The target is a Roadblock/LAMTOR2 domain-containing protein from bacteria; domains of this family are small folds, often found in partners of small GTPases. The binder is a 77-residue minibinder. No lab measurement stands behind what follows: the structures are modelled, and each effect is called from a structure prediction model's own score for the interface.

Target sequence: MTDLNALLKLKGVFAAGTFSDDGKLTGYAGDLTEDAAAMAAAMCAANMHMARMQTDGFTAMSGESGWTPATGFSLAGPKFAVCVMGNTGVFARVGEASFNQIFKAMPAAK

Starting binder sequence: MDEDFRRIRYIERAPEDDDDLSDEEIEEARKELAELVREAIRNGDDIRLRRVSPGLRGLFIREFFKSSEVEVEIIVG

Co-folded model of the target and the binder:
Amino acid sequence: MTDLNALLKLKGVFAAGTFSDDGKLTGYAGDLTEDAAAMAAAMCAANMHMARMQTDGFTAMSGESGWTPATGFSLAGPKFAVCVMGNTGVFARVGEASFNQIFKAMPAAK
Amino acid sequence: MDEDFRRIRYIERAPEDDDDLSDEEIEEARKELAELVREAIRNGDDIRLRRVSPGLRGLFIREFFKSSEVEVEIIVG
Repeated sequence: MTDLNALLKLKGVFAAGTFSDDGKLTGYAGDLTEDAAAMAAAMCAANMHMARMQTDGFTAMSGESGWTPATGFSLAGPKFAVCVMGNTGVFARVGEASFNQIFKAMPAAK
Repeated sequence: MDEDFRRIRYIERAPEDDDDLSDEEIEEARKELAELVREAIRNGDDIRLRRVSPGLRGLFIREFFKSSEVEVEIIVG
């Protein structure tokens, strides 16, 4: 079980959630409506699948094994970012957050 | 290995939207796209997922990030 409240304690993180492989919201916490979390879950799950397809394709083209597996991603706008590892995601404020700290913490929260 | 994680970084621009859409129409489009995305994933339909997920991501970029673009980073390993 992912400890979403531990993730909310990270600097700049204001919401966190978990989702199934097919993009159903399975848990969320923080400053986010359930509807927004549900839409984000679908988007994040899709992005994880797209990232895996991308890295698999790059591996096939290059013949190098170091491009797979895709394990996470971030999307960063000017103010906010979403960071995902596996089936866990967080929303963070760009000027406050450390993406390296976030990506390190998400496996430990699992 | 404090081995370099391979990181793929790029800028993604959201597709142009129709500025005439109301907030309700945008939300309905997001709901429809989200369900199409979930269905494509459930069915293992990678072709459909590649076709429909950019629309959902674009709406998310414009509505949540209030931006026409985001920086994307994919973490490998």

The site on the target has three parts. One is a long helix, from Asp35 to Thr55, whose exposed face is rich in alanine and methionine. Beside it lies a strand from Thr71 to Ala76, with Phe80, Ala81, Val82 and Phe91 close by. At the edges are a loop with Asp21 and Asp22, a loop with Trp67, and a short helical stretch with Phe99, Asn100, Phe103 and Lys104. In the starting model, the binder's two helices lie against the long helix and the greasy surface next to it, while its second strand pairs backbone to backbone with the target's Thr71–Ala76 strand.

The first mutant carries p.Leu56Ala, in the binder's second helix. It ranks worse than the starting design, which stays the best design so far. Leu56 packs against the target's Ala42 and Met43; Ala56 only grazes Met43. The likely reason is size: alanine is too short to fill the space that leucine covers on this greasy patch.

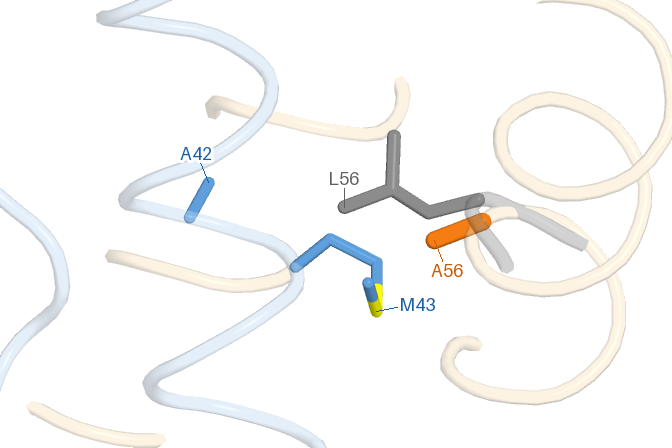
Close-up of p.Leu56Ala with the target's Ala42 and Met43; the old side chain is gray, the new one orange and the target's residues blue. Only one of the repeated predictions is pictured each time, with dashes for its possible hydrogen bonds; the discussion ignores those that don't recur across predictions.

The next mutant combines p.Ile41Leu, in the first helix, with p.Glu71Asn, in the second strand. It ranks better and becomes the best design so far. Leu41 keeps all of Ile41's neighbors on the target: Asp22, Ala45, Ala46 and His49. Asn71 keeps the backbone pairing with Ala76. Nearby, the binder's Asp46 gains a hydrogen bond to the target's His49. Asn71 also removes a negative charge, which may help, but the two changes are not separated.

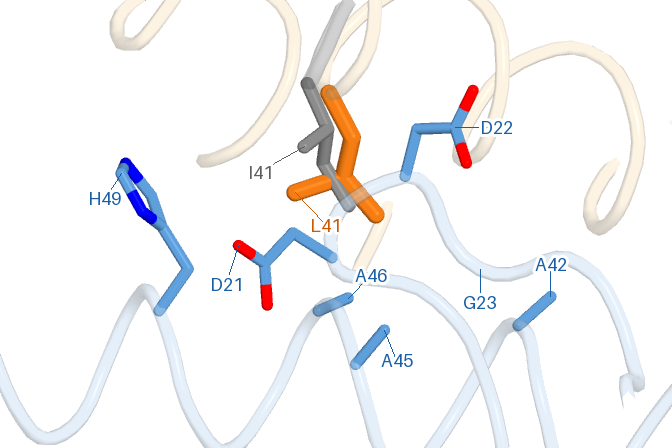
Close-up of p.Ile41Leu with the target's Asp21, Asp22, Gly23, Ala42, Ala45, Ala46 and His49.

Four changes come together in this mutant: p.Arg7Tyr in the first strand, p.Glu27Lys in the first helix, p.Arg50Asn in the second helix and p.Val72Leu in the second strand. The modelled interaction gets weaker, and none is kept. Arg7 loses a hydrogen bond to the target's Asn100, and Tyr7 makes only slight contact there. Glu27 sits near the target's Asp35, a clash of like charges, yet Lys27 finds no lasting partner. Asn50 is shorter than Arg50 and loses most of its hold on Met53. Leu72 still covers Leu75 and adds Phe73. The lost polar and packing contacts may outweigh that gain, though no single change can be blamed.

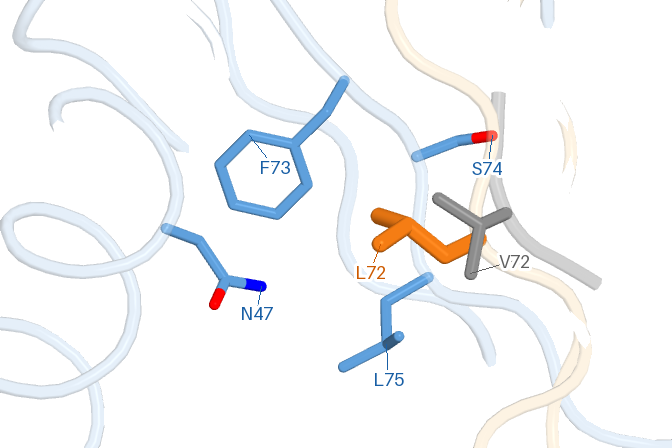
Close-up of p.Val72Leu with the target's Asn47, Phe73, Ser74 and Leu75.

Now p.Pro54Thr is tried alone, in the second helix at a position that does not touch the target. This mutant is predicted to boost binding and is carried forward. Thr54 makes no lasting contact either, so the effect is probably indirect: proline fits poorly within a helix, and threonine is easier to accommodate.

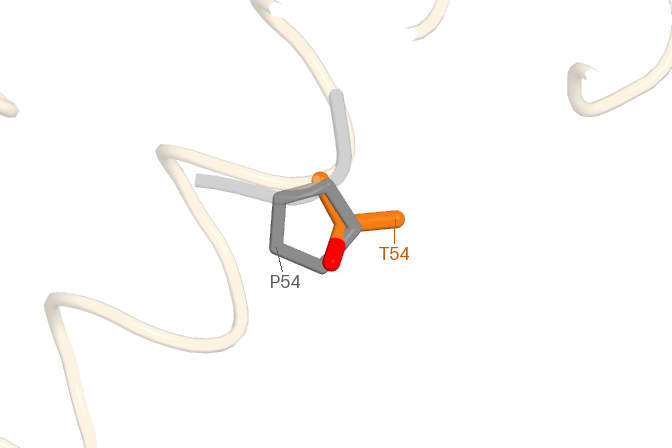
Close-up of p.Pro54Thr, with no target residue close enough to be drawn.

Another mutant takes p.Asp46Leu and p.Leu49Ile in the second helix, with p.Val70Leu and p.Ile74Phe in the second strand. It comes out far behind in the prediction, and the best design so far is unchanged. Before the changes, Asp46 bonds to the target's His49 and packs on Met53, Leu49 covers Ala46 and His49, Val70 covers Leu75 and Ala76, and Ile74 rests on Ala51. Afterwards the model has no placement it trusts, so the new contacts cannot be read. Losing the polar partner of His49 may contribute, but the four changes are not separated.

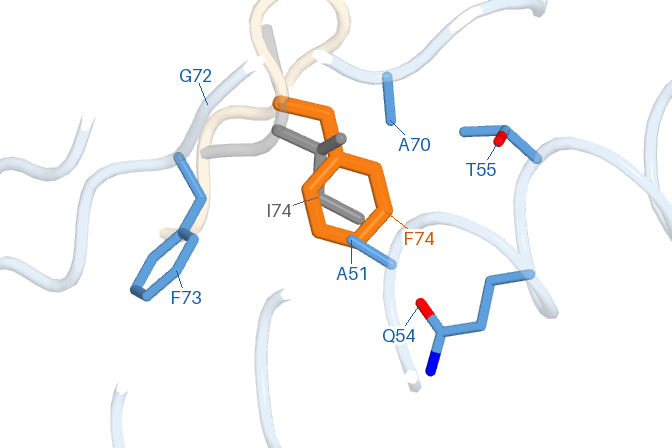
Close-up of p.Ile74Phe with the target's Ala51, Gln54, Thr55, Ala70, Gly72 and Phe73.

This mutant joins p.Ser53Gly and p.Phe65Leu, both in the second helix, with p.Ser67Ala in the loop that follows. It ranks far worse and is dropped. Ser53 only grazes the target's Ala46 and Met50, Phe65 covers Leu75, Phe80, Ala81 and Val82, and Ser67 rests on Pro78. The model cannot place the altered binder with any certainty. Phe65 has the most contact to lose, but this mutant alone cannot show which change does the harm.

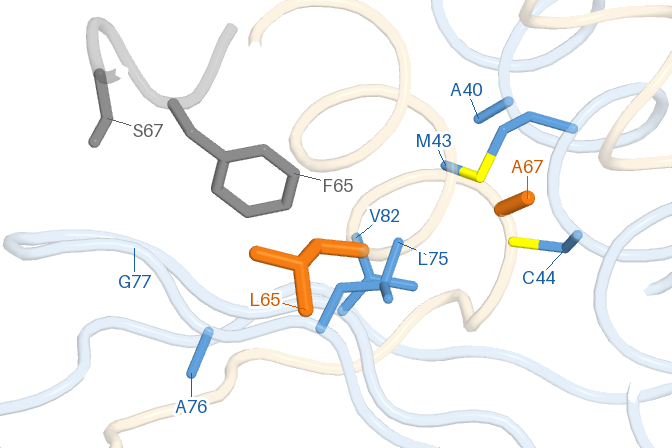
Close-up of p.Phe65Leu and p.Ser67Ala, the variant laid onto the earlier design's pose, with the target's Ala40, Met43, Cys44, Leu75, Ala76, Gly77 and Val82.

Here p.Ser53Gly stands by itself. It is predicted to destabilize the complex by a wide margin, so Ser53 stays. That makes it sufficient to explain the previous result, without clearing the other two changes. Ser53 has little contact to lose, so the cause is more likely the helix itself: glycine is flexible and tends to weaken helices. The pose is again too uncertain to check this.

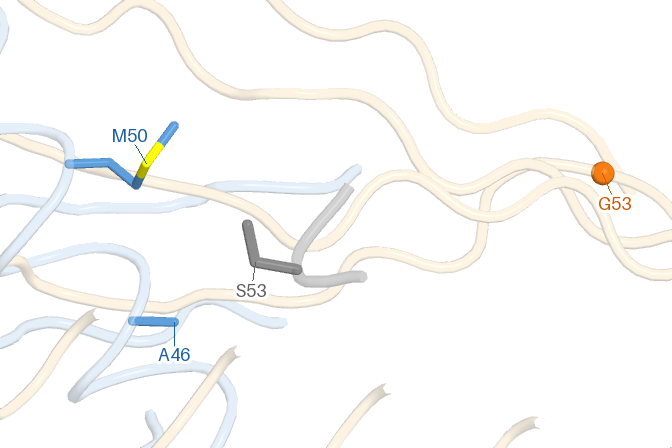
Close-up of p.Ser53Gly, the variant laid onto the earlier design's pose, with the target's Ala46 and Met50.

The next three changes are p.Met1Ser at the start of the chain, and p.Glu73Tyr and p.Val76Leu in the second strand. The mutant comes out ahead in the prediction and is the new best design so far. Position 1 touches nothing before or after. Tyr73 keeps the backbone pairing with the target's Ser74 and adds side-chain packing on Ser74 and Phe99. Leu76 gives up Val76's packing on Trp67 and Thr68 for faint contacts from Thr55 to Thr71, and the binder's Arg6 also leaves Trp67. The new aromatic contact is the likeliest benefit, though the changes are not tested apart.

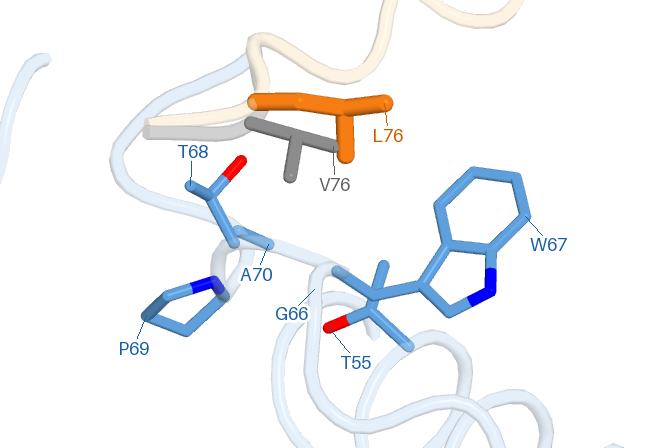
Close-up of p.Val76Leu with the target's Thr55, Gly66, Trp67, Thr68, Pro69 and Ala70.

This mutant has p.Glu27Ile in the first helix, p.Arg50Val in the second and p.Ser68Asp in the loop after it. It ranks far worse, so the best design so far stands. Glu27 lies near the like-charged Asp35, Arg50 packs on the target's Met50, and Ser68 has no lasting contact. Val50 is shorter than arginine and uncharged, which could cost reach over Met50. With no reliable pose and three changes at once, that remains a guess.

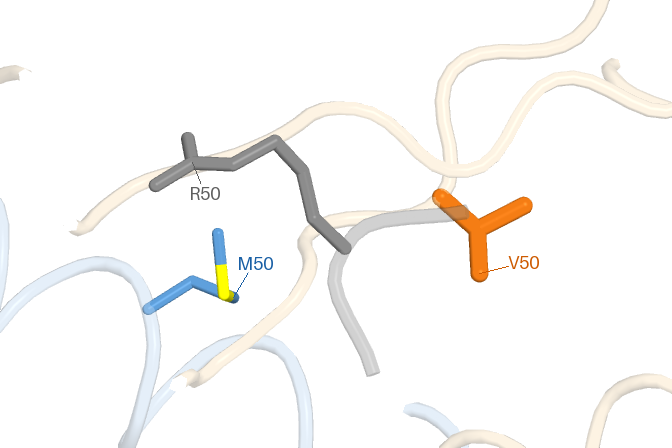
Close-up of p.Arg50Val, the variant laid onto the earlier design's pose, with the target's Met50.

Three positions move together next: p.Arg7Phe in the first strand, p.Phe64Ser in the second helix and p.Tyr73Leu in the second strand. The modelled interaction gets far weaker, and nothing is carried over. Arg7 has only slight contact with Phe99, but Phe64 sits among the target's Phe14, Phe80 and Phe91, and Tyr73 packs on Ser74 and Phe99. Putting small, polar serine among three aromatic rings is a plausible cause. The pose is unreliable, and the share of each change is unknown.

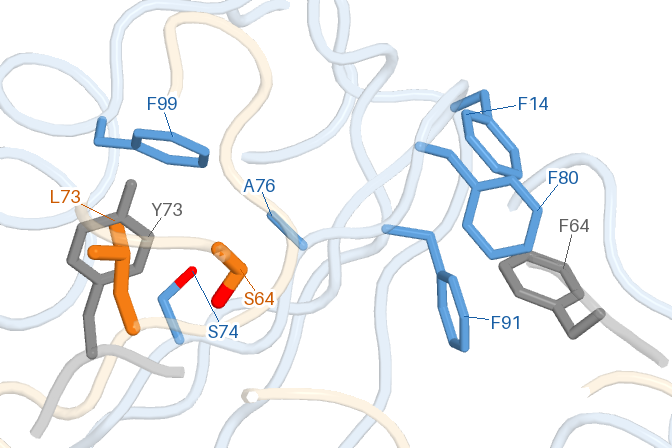
Close-up of p.Tyr73Leu and p.Phe64Ser with the target's Phe14, Ser74, Ala76, Phe80, Phe91 and Phe99.

Larger rings enter at three places in this mutant: p.Leu56Phe in the second helix, and p.Ile74Tyr and p.Leu76Phe in the second strand. It is predicted to diminish binding strongly and is set aside. Leu56 packs on the target's Ala42 and Met43, Ile74 on Ala51, and Leu76 lightly touches the stretch around Pro69. The added bulk may not fit, but the model gives no dependable view of the new contacts.

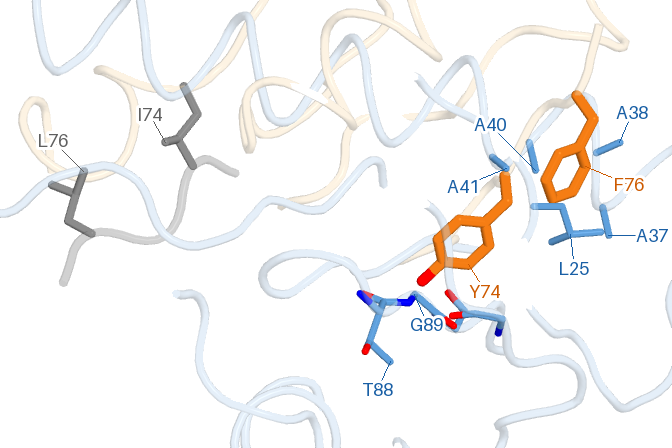
Close-up of p.Ile74Tyr and p.Leu76Phe, the variant laid onto the earlier design's pose, with the target's Gly17, Leu25, Ala37, Ala38, Ala40, Ala41, Thr88, Gly89 and Val90.

Another combination has p.Phe5Tyr near the start of the chain, p.Arg7Glu in the first strand, p.Ala34Leu in the first helix and p.Asn71Ser in the second strand. It ranks worse and is not kept. Phe5 packs on the target's Phe103 and Lys104; Tyr5 shifts to Asn100. Glu7 touches nothing steadily, Leu34 moves from Met39 to Ala38, and Ser71 keeps the backbone pairing with Ala76. The binder's Arg38 also loses its hydrogen bond to the backbone of Ala38. Leu34's extra bulk might disturb Arg38 nearby, but the changes are not separated.

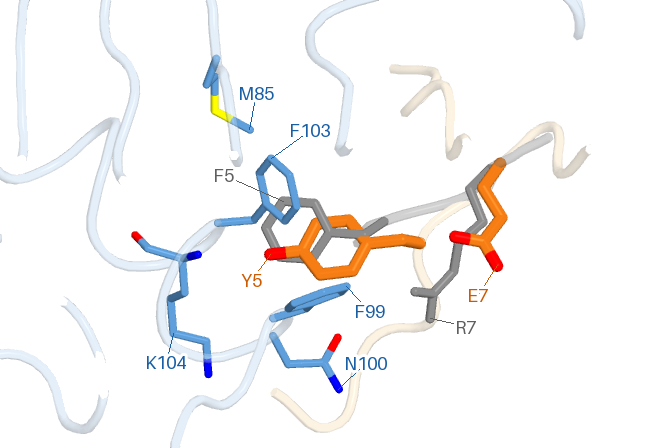
Close-up of p.Phe5Tyr and p.Arg7Glu with the target's Met85, Phe99, Asn100, Phe103 and Lys104.

A single change follows, p.Asp2Ile, in the loop at the start of the chain. This mutant ranks about level with the best design so far, which is therefore retained. Asp2 forms a salt bridge with the target's Lys104, while Ile2 packs on Phe99 and Phe103 instead. One good contact seems to replace another: a charge pair is given up for greasy packing.

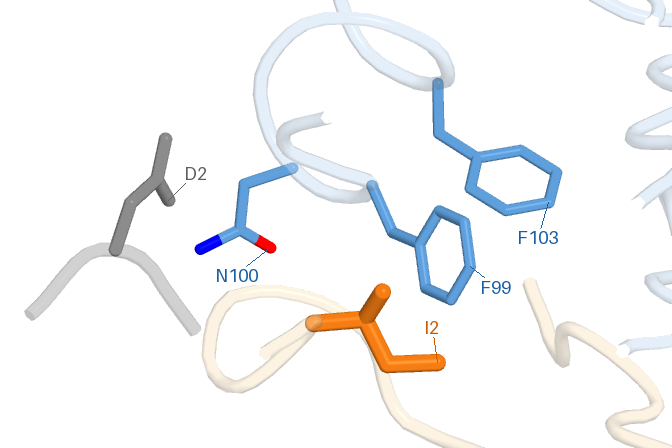
Close-up of p.Asp2Ile, the old binder laid onto the new pose, with the target's Phe99, Asn100 and Phe103.

This mutant brings together p.Lys31Arg in the first helix, p.Leu56Ile in the second, and p.Val72Ile and p.Ile74Val in the second strand. It comes out far behind in the prediction and is rejected. Lys31 lightly touches the target's Asp35 and Met39, Leu56 packs on Ala42 and Met43, Val72 on Leu75, and Ile74 on Ala51. Each change swaps a side chain for a similar one, so simple chemistry does not explain so large a drop, and the uncertain pose offers no help.

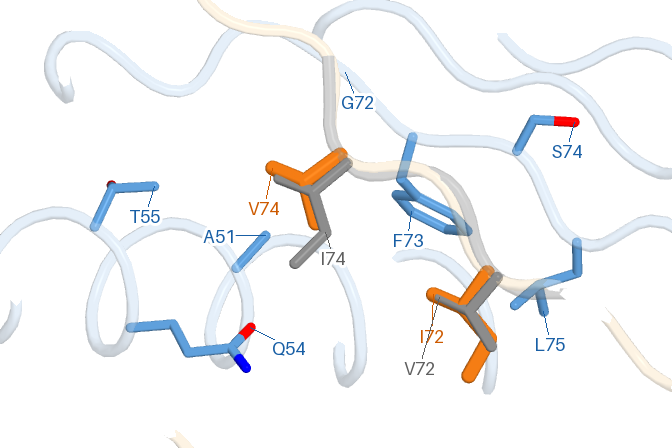
Close-up of p.Ile74Val and p.Val72Ile with the target's Ala51, Gln54, Thr55, Gly72, Phe73, Ser74 and Leu75.

Now p.Asp2Ile returns with p.Glu3Asp and p.Leu21Met, both in loops, and p.Phe65Leu in the second helix. The mutant is predicted to stabilize the complex and becomes the best design so far. Ile2 again packs on the target's Phe99 and Phe103. Asp3 just reaches Asn100, Met21 touches nothing, and Leu65 still covers Leu75, Phe80 and Ala81, exchanging Val82 for Phe91. The binder's Asp4 gains contacts with Asn100 and Lys104. Since p.Asp2Ile alone is neutral, the gain probably needs at least one of the other changes, but which one is open.

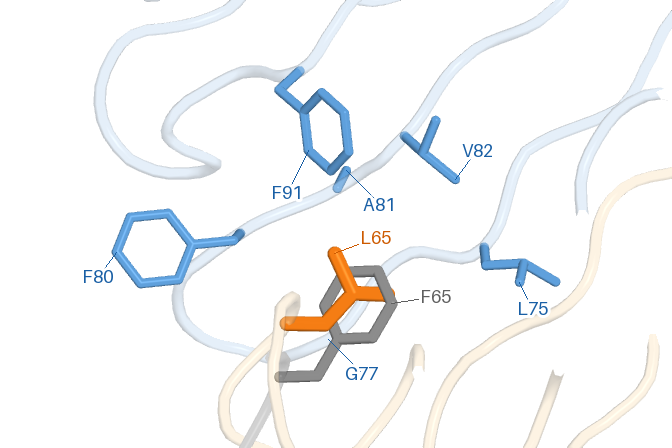
Close-up of p.Phe65Leu with the target's Leu75, Gly77, Phe80, Ala81, Val82 and Phe91.

The following mutant has p.Arg51Ile and p.Ser53Gly in the second helix, and p.Ser68Asp in the loop after it. It ranks far worse, and the best design so far holds. Arg51 and Ser68 have no lasting contact with the target, while Ser53 now packs on Met50. The new pose is not dependable. A flexible glycine within the helix is again a likely contributor, given its earlier result alone, but the other two changes may add to the loss.

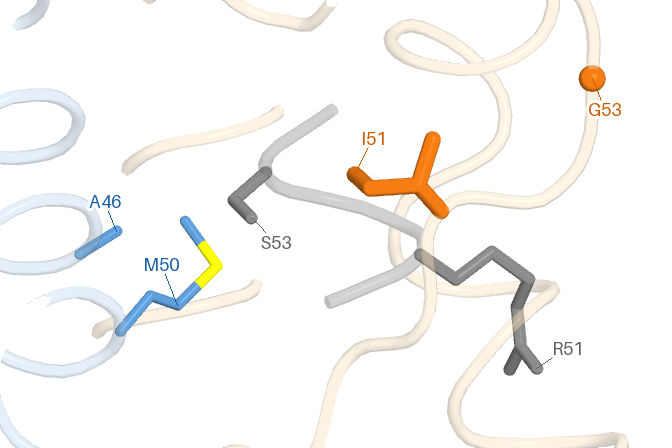
Close-up of p.Ser53Gly and p.Arg51Ile, the variant laid onto the earlier design's pose, with the target's Ala46 and Met50.

Next comes p.Glu63Leu alone, in the second helix, where Glu63 has no lasting contact with the target. The modelled interaction gets much weaker, so Glu63 stays. Leu63 makes only a faint contact with Met39. Elsewhere, the binder's Lys31 loses its salt bridge with Asp35, and Asp4 and Phe5 lose contacts with Asn100. An added greasy side chain with little to cover is a poor trade for a charged one, though this only partly accounts for so large an effect.

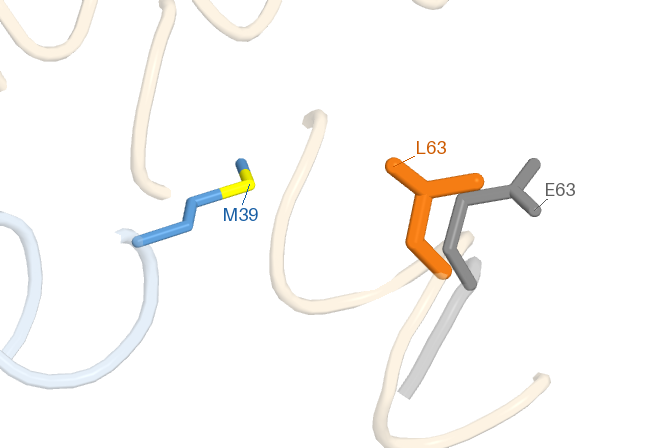
Close-up of p.Glu63Leu with the target's Met39.

Once more p.Ser53Gly is made alone, this time in the improved binder. It is again predicted to diminish binding by a large margin and is not kept. Ser53 packs on the target's Met50 here, and the model loses its confident placement when glycine replaces it. The repeat in a different background supports the same inference: this helix does not tolerate the flexibility of glycine at position 53.

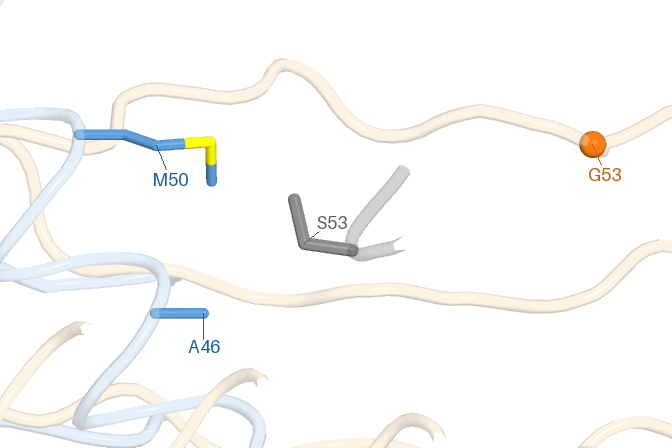
Close-up of p.Ser53Gly, the variant laid onto the earlier design's pose, with the target's Ala46 and Met50.

The overall best is the mutant that brought in p.Asp2Ile, p.Glu3Asp, p.Leu21Met and p.Phe65Leu, on top of the earlier kept changes p.Ile41Leu, p.Glu71Asn, p.Pro54Thr, p.Met1Ser, p.Glu73Tyr and p.Val76Leu. It ranks far better than the starting design, and its modelled interface is confident.

Final binder sequence: SIDDFRRIRYIERAPEDDDDMSDEEIEEARKELAELVREALRNGDDIRLRRVSTGLRGLFIREFLKSSEVNVYIILG

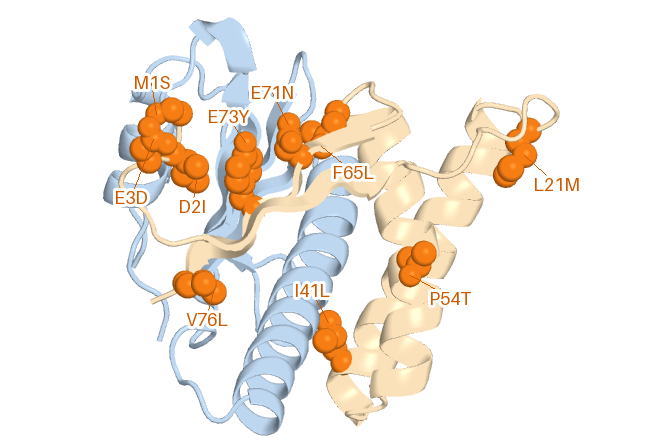
The whole final complex, with the target pale blue, the binder pale orange and the side chains that differ from the start shown as orange spheres.

What the predictions favor for this target is a greasy core with polar contacts at its edges. In the binder's second helix, Leu56, Phe60, Phe64 and Leu65 cover the target's Met39, Met43, Leu75, Phe80 and Phe91. Position 56 needs more bulk than alanine; isoleucine and phenylalanine there appear only in losing combinations. Position 65 accepts leucine within a winning combination, while serine at 64 appears only in a losing one. In the first helix, Leu41 suits the patch formed by Asp22, Ala45, Ala46 and His49.

The second strand should keep its backbone pairing with the target's Thr71–Ala76 strand. Asn71 and Tyr73 both arrive in winning combinations, and Tyr73 adds side-chain packing. Val72 and Ile74 are best left alone for now, since every replacement tried there sits in a losing mutant, though never by itself. At the start of the chain, position 2 can serve either as an acid facing Lys104 or as a greasy residue against Phe99 and Phe103.

The clearest warnings come from changes made alone. Avoid glycine at position 53, and keep the charged Glu63 rather than leucine, even though it does not touch the target. Replacing Pro54 with threonine shows that a position away from the interface can also help. Support for the helix therefore deserves as much care as the contacts themselves.